A binder to this site on the glutaredoxin-related protein from Amygdalobacter faces a mixed chemical problem. Aliphatic side chains on helices and strands lie beside acidic residues and exposed backbone, so hydrophobic surface must be covered without stranding polar groups.

Target sequence: MIKVYGMPTCPDCVFVDEQIKDNANFQIIDIGANVRNLREFLSLRDKLEAFLEAKKAGSIGIPCFMLEDGTVSLNPAVVGLKQRTEADVIKGQACSLDGTGC

Starting antibody Fv: VH: EVQLVESGGGLVQPGGSLRLSCAASGYTFDNHNIHWVRQAPGKGLEWVGMIMIVIDDKRFNPNFKDRFTISADTSKNTAYLQMNSLRAEDTAVYYCATRSVSDPGRVYWGQGTLVTVSS VL: DIQMTQSPSSLSASVGDRVTITCKSSQSLYDEVLGKNGLAWYQQKPGKAPKLLIYWASNLQSGVPSRFSGSGSGTDFTLTISSLQPEDFATYYCQQTFGRVYTFGQGTKVEIK

Every structure and binding outcome here is computed, and none is measured. Binder residues carry H: for the heavy chain or L: for the light, numbered sequentially along each chain; unprefixed residues are the target's.

At the start, CDR-H1 lies along Lys47, Leu48 and Glu49, while CDR-H2 covers Leu44 and Met66. CDR-H3 reaches Asp69, Thr71 and Val72, and CDR-L1 rests on a patch around Phe26 and Val79.

With H:p.Asn31Asp/L:p.Gly38Arg in place, the target is predicted to be engaged better than by the starting design, and this candidate becomes the current lead. In CDR-L1, L:Arg38 forms a salt bridge with Asp69 where glycine had no steady contact. In CDR-H1, H:Asp31 keeps the hydrogen bond to the Glu49 backbone but loses Lys47 and Leu48, and puts like charges close together. H:Thr28 gains a hydrogen bond to Glu49, while L:Leu34 leaves Leu67 and Val79. The bridge plausibly drives the gain, though neither mutation is tested alone.

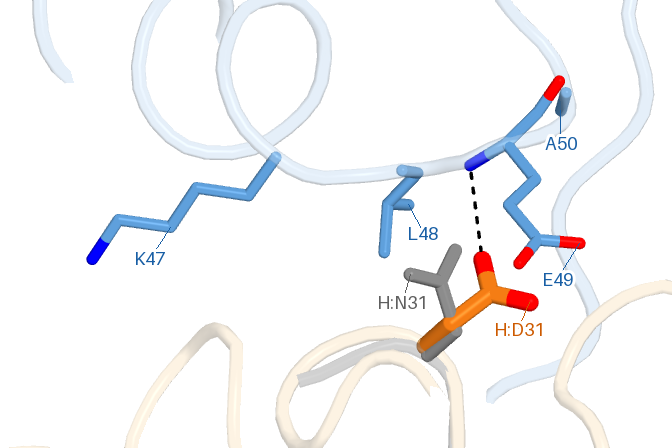
H:p.Asn31Asp beside Lys47, Leu48 and Glu49, with the old side chain gray, the new one orange and target residues blue. These views use one predicted model apiece and draw its polar contacts as dashes; the description keeps to bonds found in a majority of the models.

Against the current lead, H:p.Asp30Gly/H:p.Ser102Asp is predicted to make a much poorer binder, with no reliable pose. H:Asp30 packs against Lys47 in the lead, and H:Ser102 grazes Val72. Glycine may loosen CDR-H1, or another carboxylate may suit this acidic site badly; the effects cannot be separated.

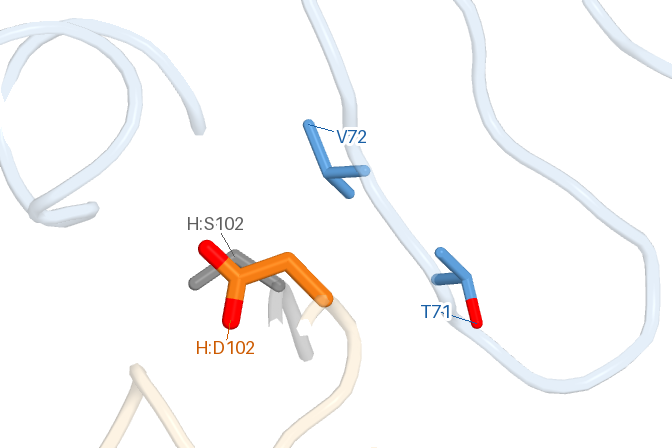
H:p.Ser102Asp laid onto the earlier design's pose, near Thr71 and Val72.

For H:p.Asp31Gln/L:p.Arg38Gly, predicted affinity falls sharply, and no dependable complex emerges. The pair removes the bridge to Asp69 and lengthens the side chain that bonds to the Glu49 backbone. Since the starting design docks with L:Gly38, a poor fit for glutamine may contribute.

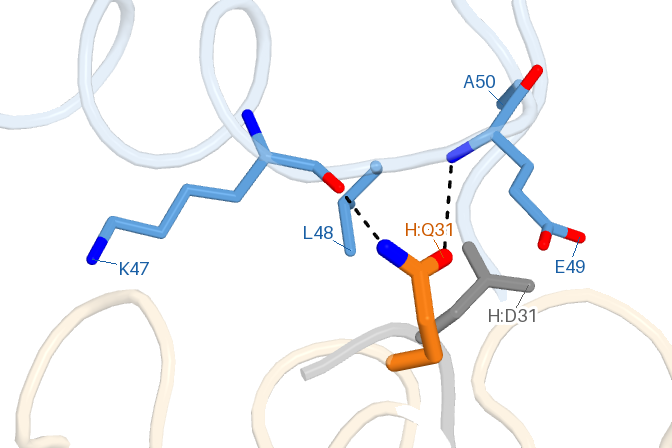
H:p.Asp31Gln beside Lys47, Leu48 and Glu49.

With L:p.Tyr102Phe, modelled engagement is far worse than the lead's, and the binder's placement is uncertain. This CDR-L3 tyrosine only brushes Asp69, so its contacts do not explain such a large effect. The hydroxyl might support neighboring loops or suit the polar surroundings.

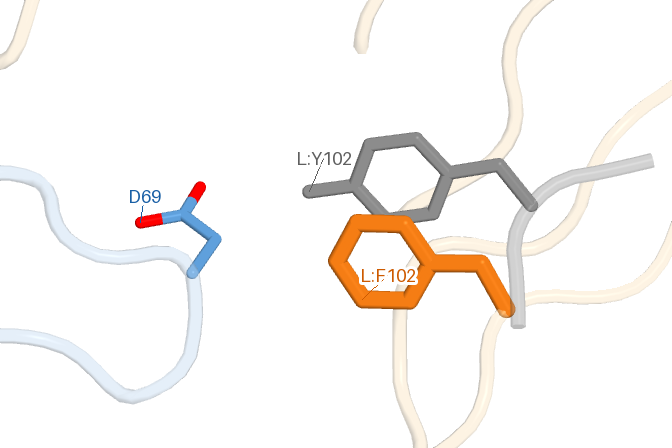
L:p.Tyr102Phe near Asp69.

Relative to the lead, H:p.Ile55Met/L:p.Tyr102Phe is also predicted to bind far more poorly, again without a trustworthy pose. H:Ile55, in CDR-H2, packs against Met66 in the lead. Because the phenylalanine is damaging by itself, this candidate says little about methionine.

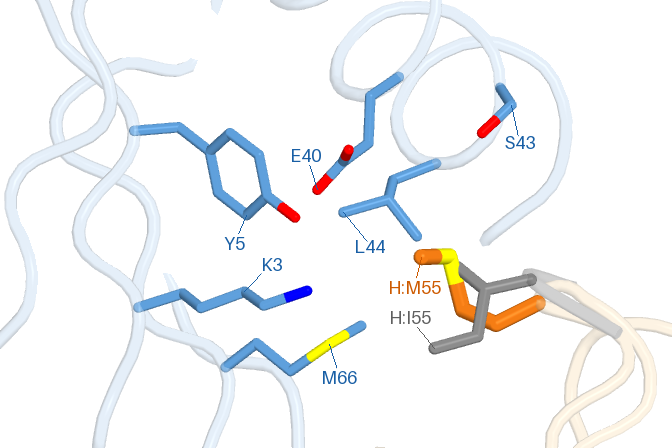
H:p.Ile55Met among Ser43, Leu44 and Met66.

For H:p.Ile55Leu/L:p.Gly35Lys, predicted affinity rises, and both mutations are carried forward. H:Leu55 keeps Met66 and adds Leu44, and H:Val101 now packs against Val72. Moving the side-chain branch one carbon outward may fit this hydrophobic patch better. CDR-L1 position L:35 has no steady contact before or after, although an indirect contribution from lysine remains possible.

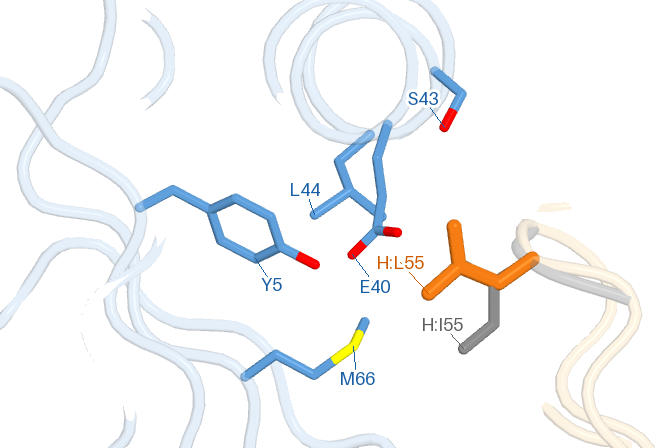
H:p.Ile55Leu among Ser43, Leu44 and Met66.

With H:p.Ser102Asp/L:p.Tyr102Glu, the target is predicted to be engaged far less well than by the lead, and no convincing pose forms. The original residues lightly touch Val72 and Asp69, respectively. Two new carboxylates near an acidic loop could be repelled, but losing the tyrosine may be enough.

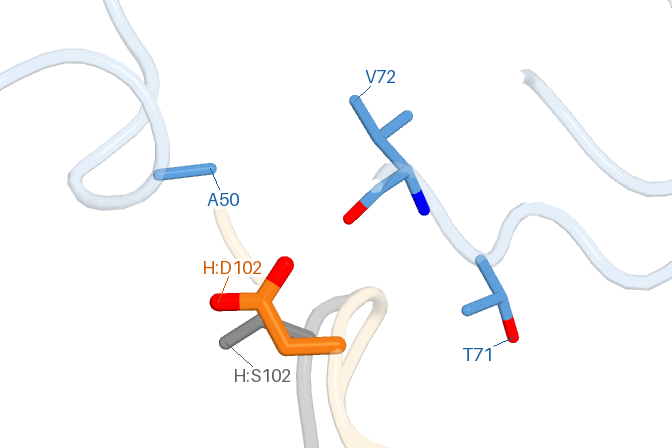
H:p.Ser102Asp near Ala50, Thr71 and Val72.

Against the lead, H:p.Val101Pro gives a far weaker predicted binder that cannot be reliably placed. H:Val101, in CDR-H3, packs against Leu48 and Val72 and shares a backbone hydrogen bond with Val72. Proline lacks an amide hydrogen and constrains the backbone, either of which could disrupt that pairing with the target's strand.

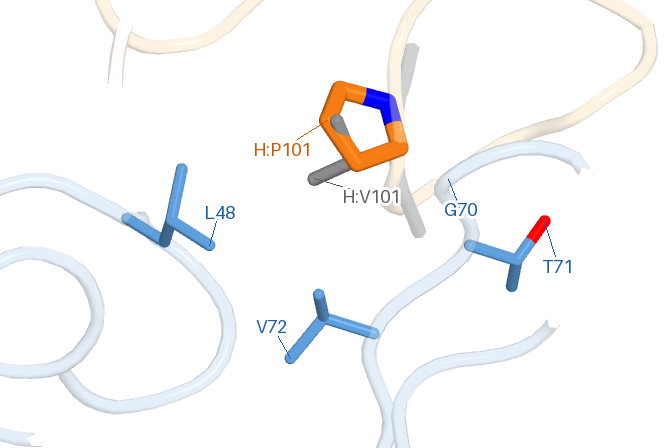
H:p.Val101Pro beside Leu48, Thr71 and Val72.

For H:p.Val54Pro/H:p.Arg59Met, computed affinity drops steeply, leaving the pose unresolved. Both positions are in CDR-H2, where H:Val54 covers Leu44, Lys47 and Leu48, and H:Arg59 bonds to the Glu68 backbone. Proline could distort the loop, and methionine cannot replace the arginine's hydrogen bond; either might be responsible.

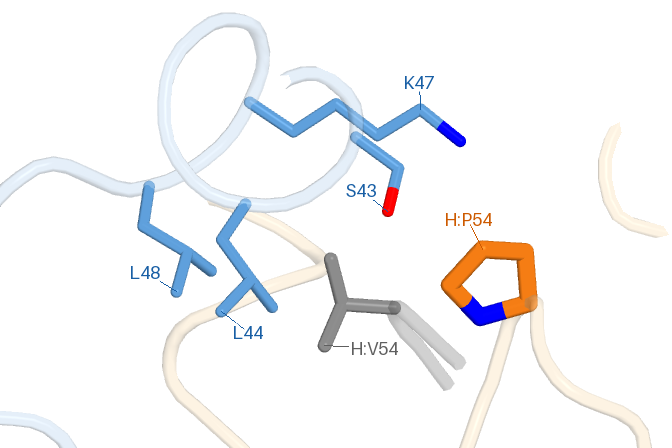
H:p.Val54Pro laid onto the earlier design's pose, beside Leu44, Lys47 and Leu48.

With L:p.Leu34Ile, predicted engagement improves on the lead, and the mutation is kept. L:Leu34 by now packs against Val78, whereas isoleucine makes only glancing contact with Leu67, Val78 and Val79. Meanwhile, H:Asn33 gains a hydrogen bond to the Gly70 backbone. Local packing does not explain the gain, which may reflect a small shift in how the Fv sits.

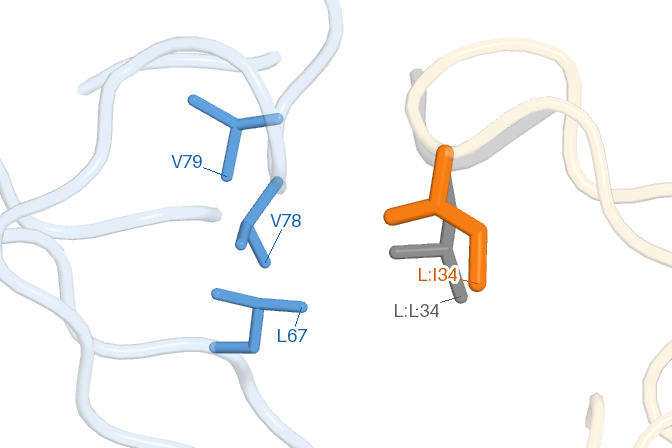
L:p.Leu34Ile near Leu67, Val78 and Val79.

Compared with the lead, L:p.Arg38Lys/L:p.Arg100Thr is predicted to be a poorer binder. L:Arg38 bridges to Asp69 and, in CDR-L3, L:Arg100 bridges to Glu68; neither replacement holds a steady contact. The H:Asn33 bond to Gly70 and the H:Val101 packing on Val72 also disappear. Lysine keeps the charge but not the bridge, suggesting that arginine's reach and geometry matter, though the cost cannot be divided between the mutations.

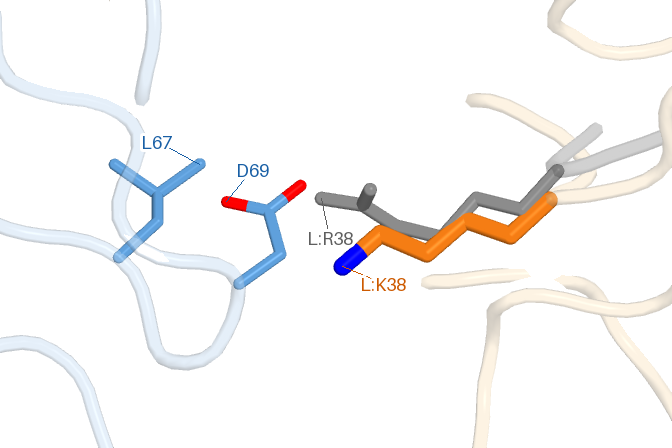
L:p.Arg38Lys near Leu67 and Asp69.

For H:p.Asp30Phe, predicted affinity is about level, and the lead stands. Phenylalanine packs against Lys47 just as aspartate does, so this contact apparently needs no negative charge. H:Val101 loses its packing against Val72 with no evident net cost.

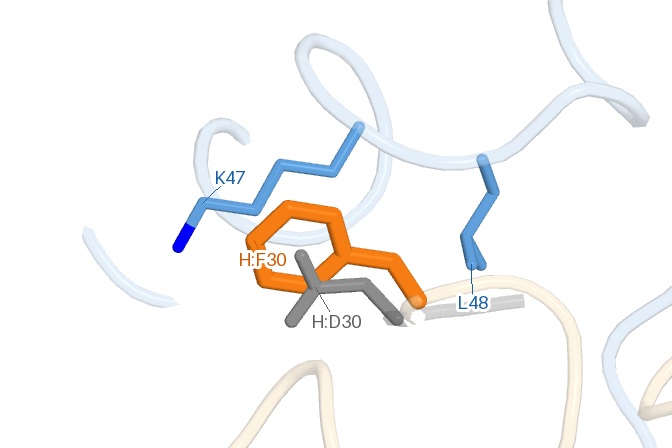
H:p.Asp30Phe beside Lys47 and Leu48.

With H:p.Thr28Lys, the target is predicted to be engaged about as well as by the lead, which is retained. This CDR-H1 position trades a hydrogen bond to Glu49 for one to the Lys47 backbone, plus packing against Glu49. The added charge forms no salt bridge, and the exchange appears even, although H:Val101 again loses its Val72 packing.

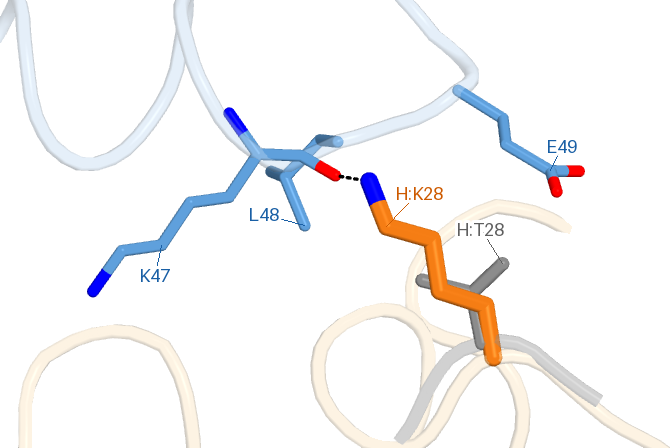
H:p.Thr28Lys beside Lys47 and Glu49.

Against the lead, H:p.Leu55Phe/L:p.Ile34Lys is predicted to be a much weaker binder, with no credible docking. A ring may be too bulky where H:Leu55 meets Leu44 and Met66. Equally, lysine brings a charge to where L:Ile34 skims Leu67, Val78 and Val79, all hydrophobic.

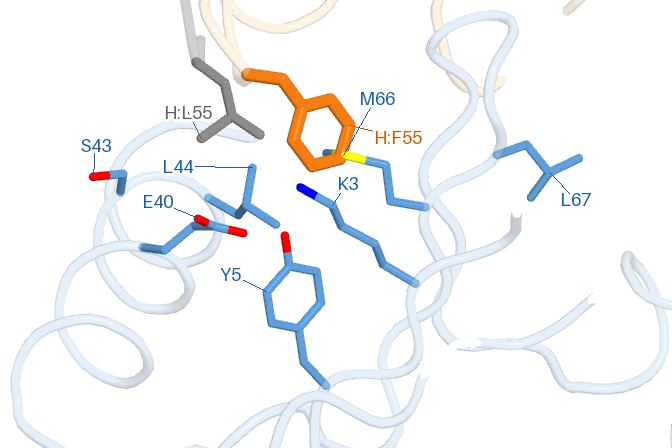
H:p.Leu55Phe laid onto the earlier design's pose, near Leu44, Met66 and Leu67.

For H:p.Asn33Leu/H:p.Asp103Gly, predicted affinity goes up, making this the current lead. In CDR-H1, H:Leu33 packs against Gly70 in place of the asparagine's hydrogen bond. In CDR-H3, H:Gly103 lightly touches Thr71 where aspartate had no steady contact, and H:Arg99 gains a bond to the Asp69 backbone. Covering the exposed glycine and shedding a negative charge could both help, but neither is isolated.

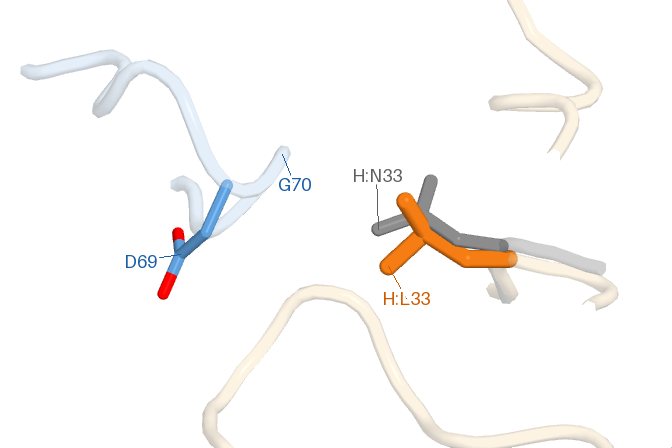
H:p.Asn33Leu beside Asp69 and Gly70.

With H:p.Leu33Arg/L:p.Tyr102Lys, modelled engagement is far worse than the lead's. H:Arg33 exchanges packing on Gly70 for a salt bridge and backbone hydrogen bond with Asp69 and a bond to Thr71, while L:Lys102 loses the tyrosine's light touch on Asp69. H:Asp31 picks up Leu48 and H:Ser102 picks up Glu49. However, H:Arg99 loses its Asp69 backbone bond, H:Met52 leaves Met66, and H:Leu55 leaves Leu44. The new arginine may compete with H:Arg99 and disturb the packing, though tyrosine loss could also account for the result.

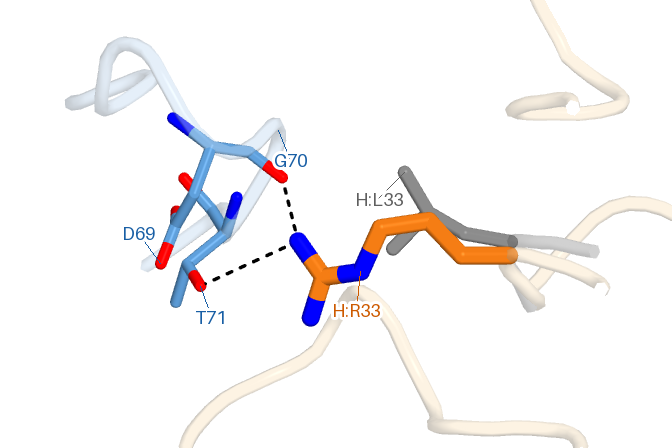
H:p.Leu33Arg beside Asp69, Gly70 and Thr71.

Against the lead, H:p.Arg99Leu/H:p.Ser102Gly is predicted to bind far less well, and no reliable pose is found. Leucine cannot reproduce the H:Arg99 salt bridge with Asp69 or its hydrogen bonds to that residue's backbone and Thr71. That loss is the likelier cause, since H:Ser102 only skims Thr71 and Val72, but glycine could also loosen CDR-H3.

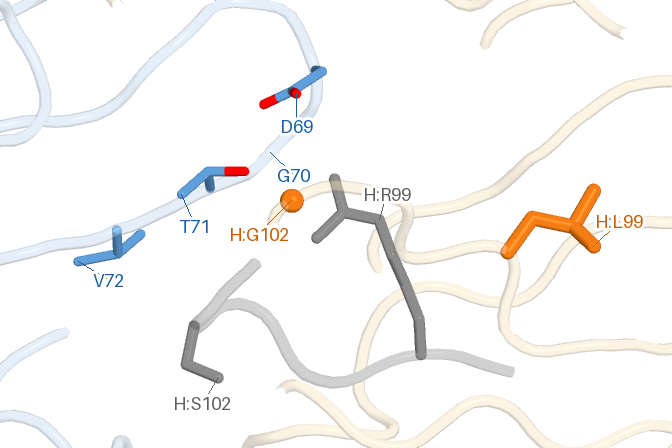
H:p.Arg99Leu/H:p.Ser102Gly laid onto the earlier design's pose, near Asp69, Gly70, Thr71 and Val72.

The best design overall carries H:p.Asn31Asp/H:p.Asn33Leu/H:p.Ile55Leu/H:p.Asp103Gly/L:p.Leu34Ile/L:p.Gly35Lys/L:p.Gly38Arg. It is predicted to bind far better than the starting design, and its interface is modelled with confidence.

Final sequence: VH: EVQLVESGGGLVQPGGSLRLSCAASGYTFDDHLIHWVRQAPGKGLEWVGMIMIVLDDKRFNPNFKDRFTISADTSKNTAYLQMNSLRAEDTAVYYCATRSVSGPGRVYWGQGTLVTVSS VL: DIQMTQSPSSLSASVGDRVTITCKSSQSLYDEVIKKNRLAWYQQKPGKAPKLLIYWASNLQSGVPSRFSGSGSGTDFTLTISSLQPEDFATYYCQQTFGRVYTFGQGTKVEIK

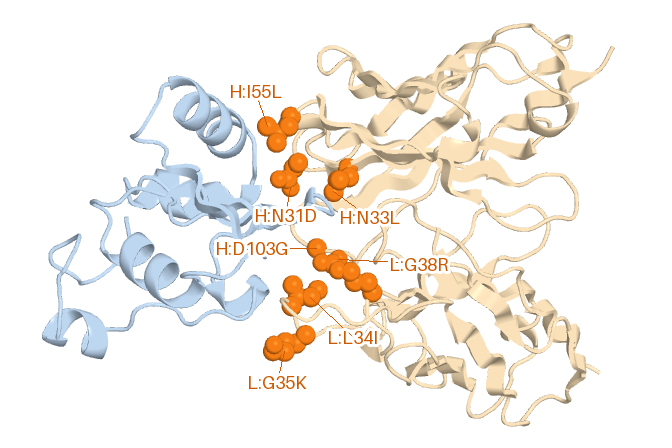
The whole final complex, with the target pale blue, the binder pale orange and side chains that differ from the start as orange spheres.

The predictions favor a binder that holds the target's acidic loop with arginines: H:Arg99 and L:Arg38 on Asp69, and H:Arg59 on the Glu68 backbone. Around that center they favor moderately sized hydrophobic side chains. H:Val54 and H:Leu55 cover the Leu44 region, H:Met52 spans Met66 and Gly70, and H:Leu33 also rests on Gly70. H:Val101 supplies both packing and a backbone bond to Val72. On the light chain, L:Val33 covers Ile2, Asn25, Phe26 and Val79, with isoleucine preferred to leucine at L:34. The edge facing Lys47 and Glu49 is more forgiving, accepting lysine at H:28 or phenylalanine at H:30 without predicted gain.

The predictions argue against proline at H:101 and against replacing L:Tyr102, since every candidate lacking it fares far worse. On evidence from paired mutations only, they also discourage aspartate at H:102, proline at H:54, an aromatic ring at H:55, lysine at L:34 or L:38, and a further arginine crowding Asp69 from H:33.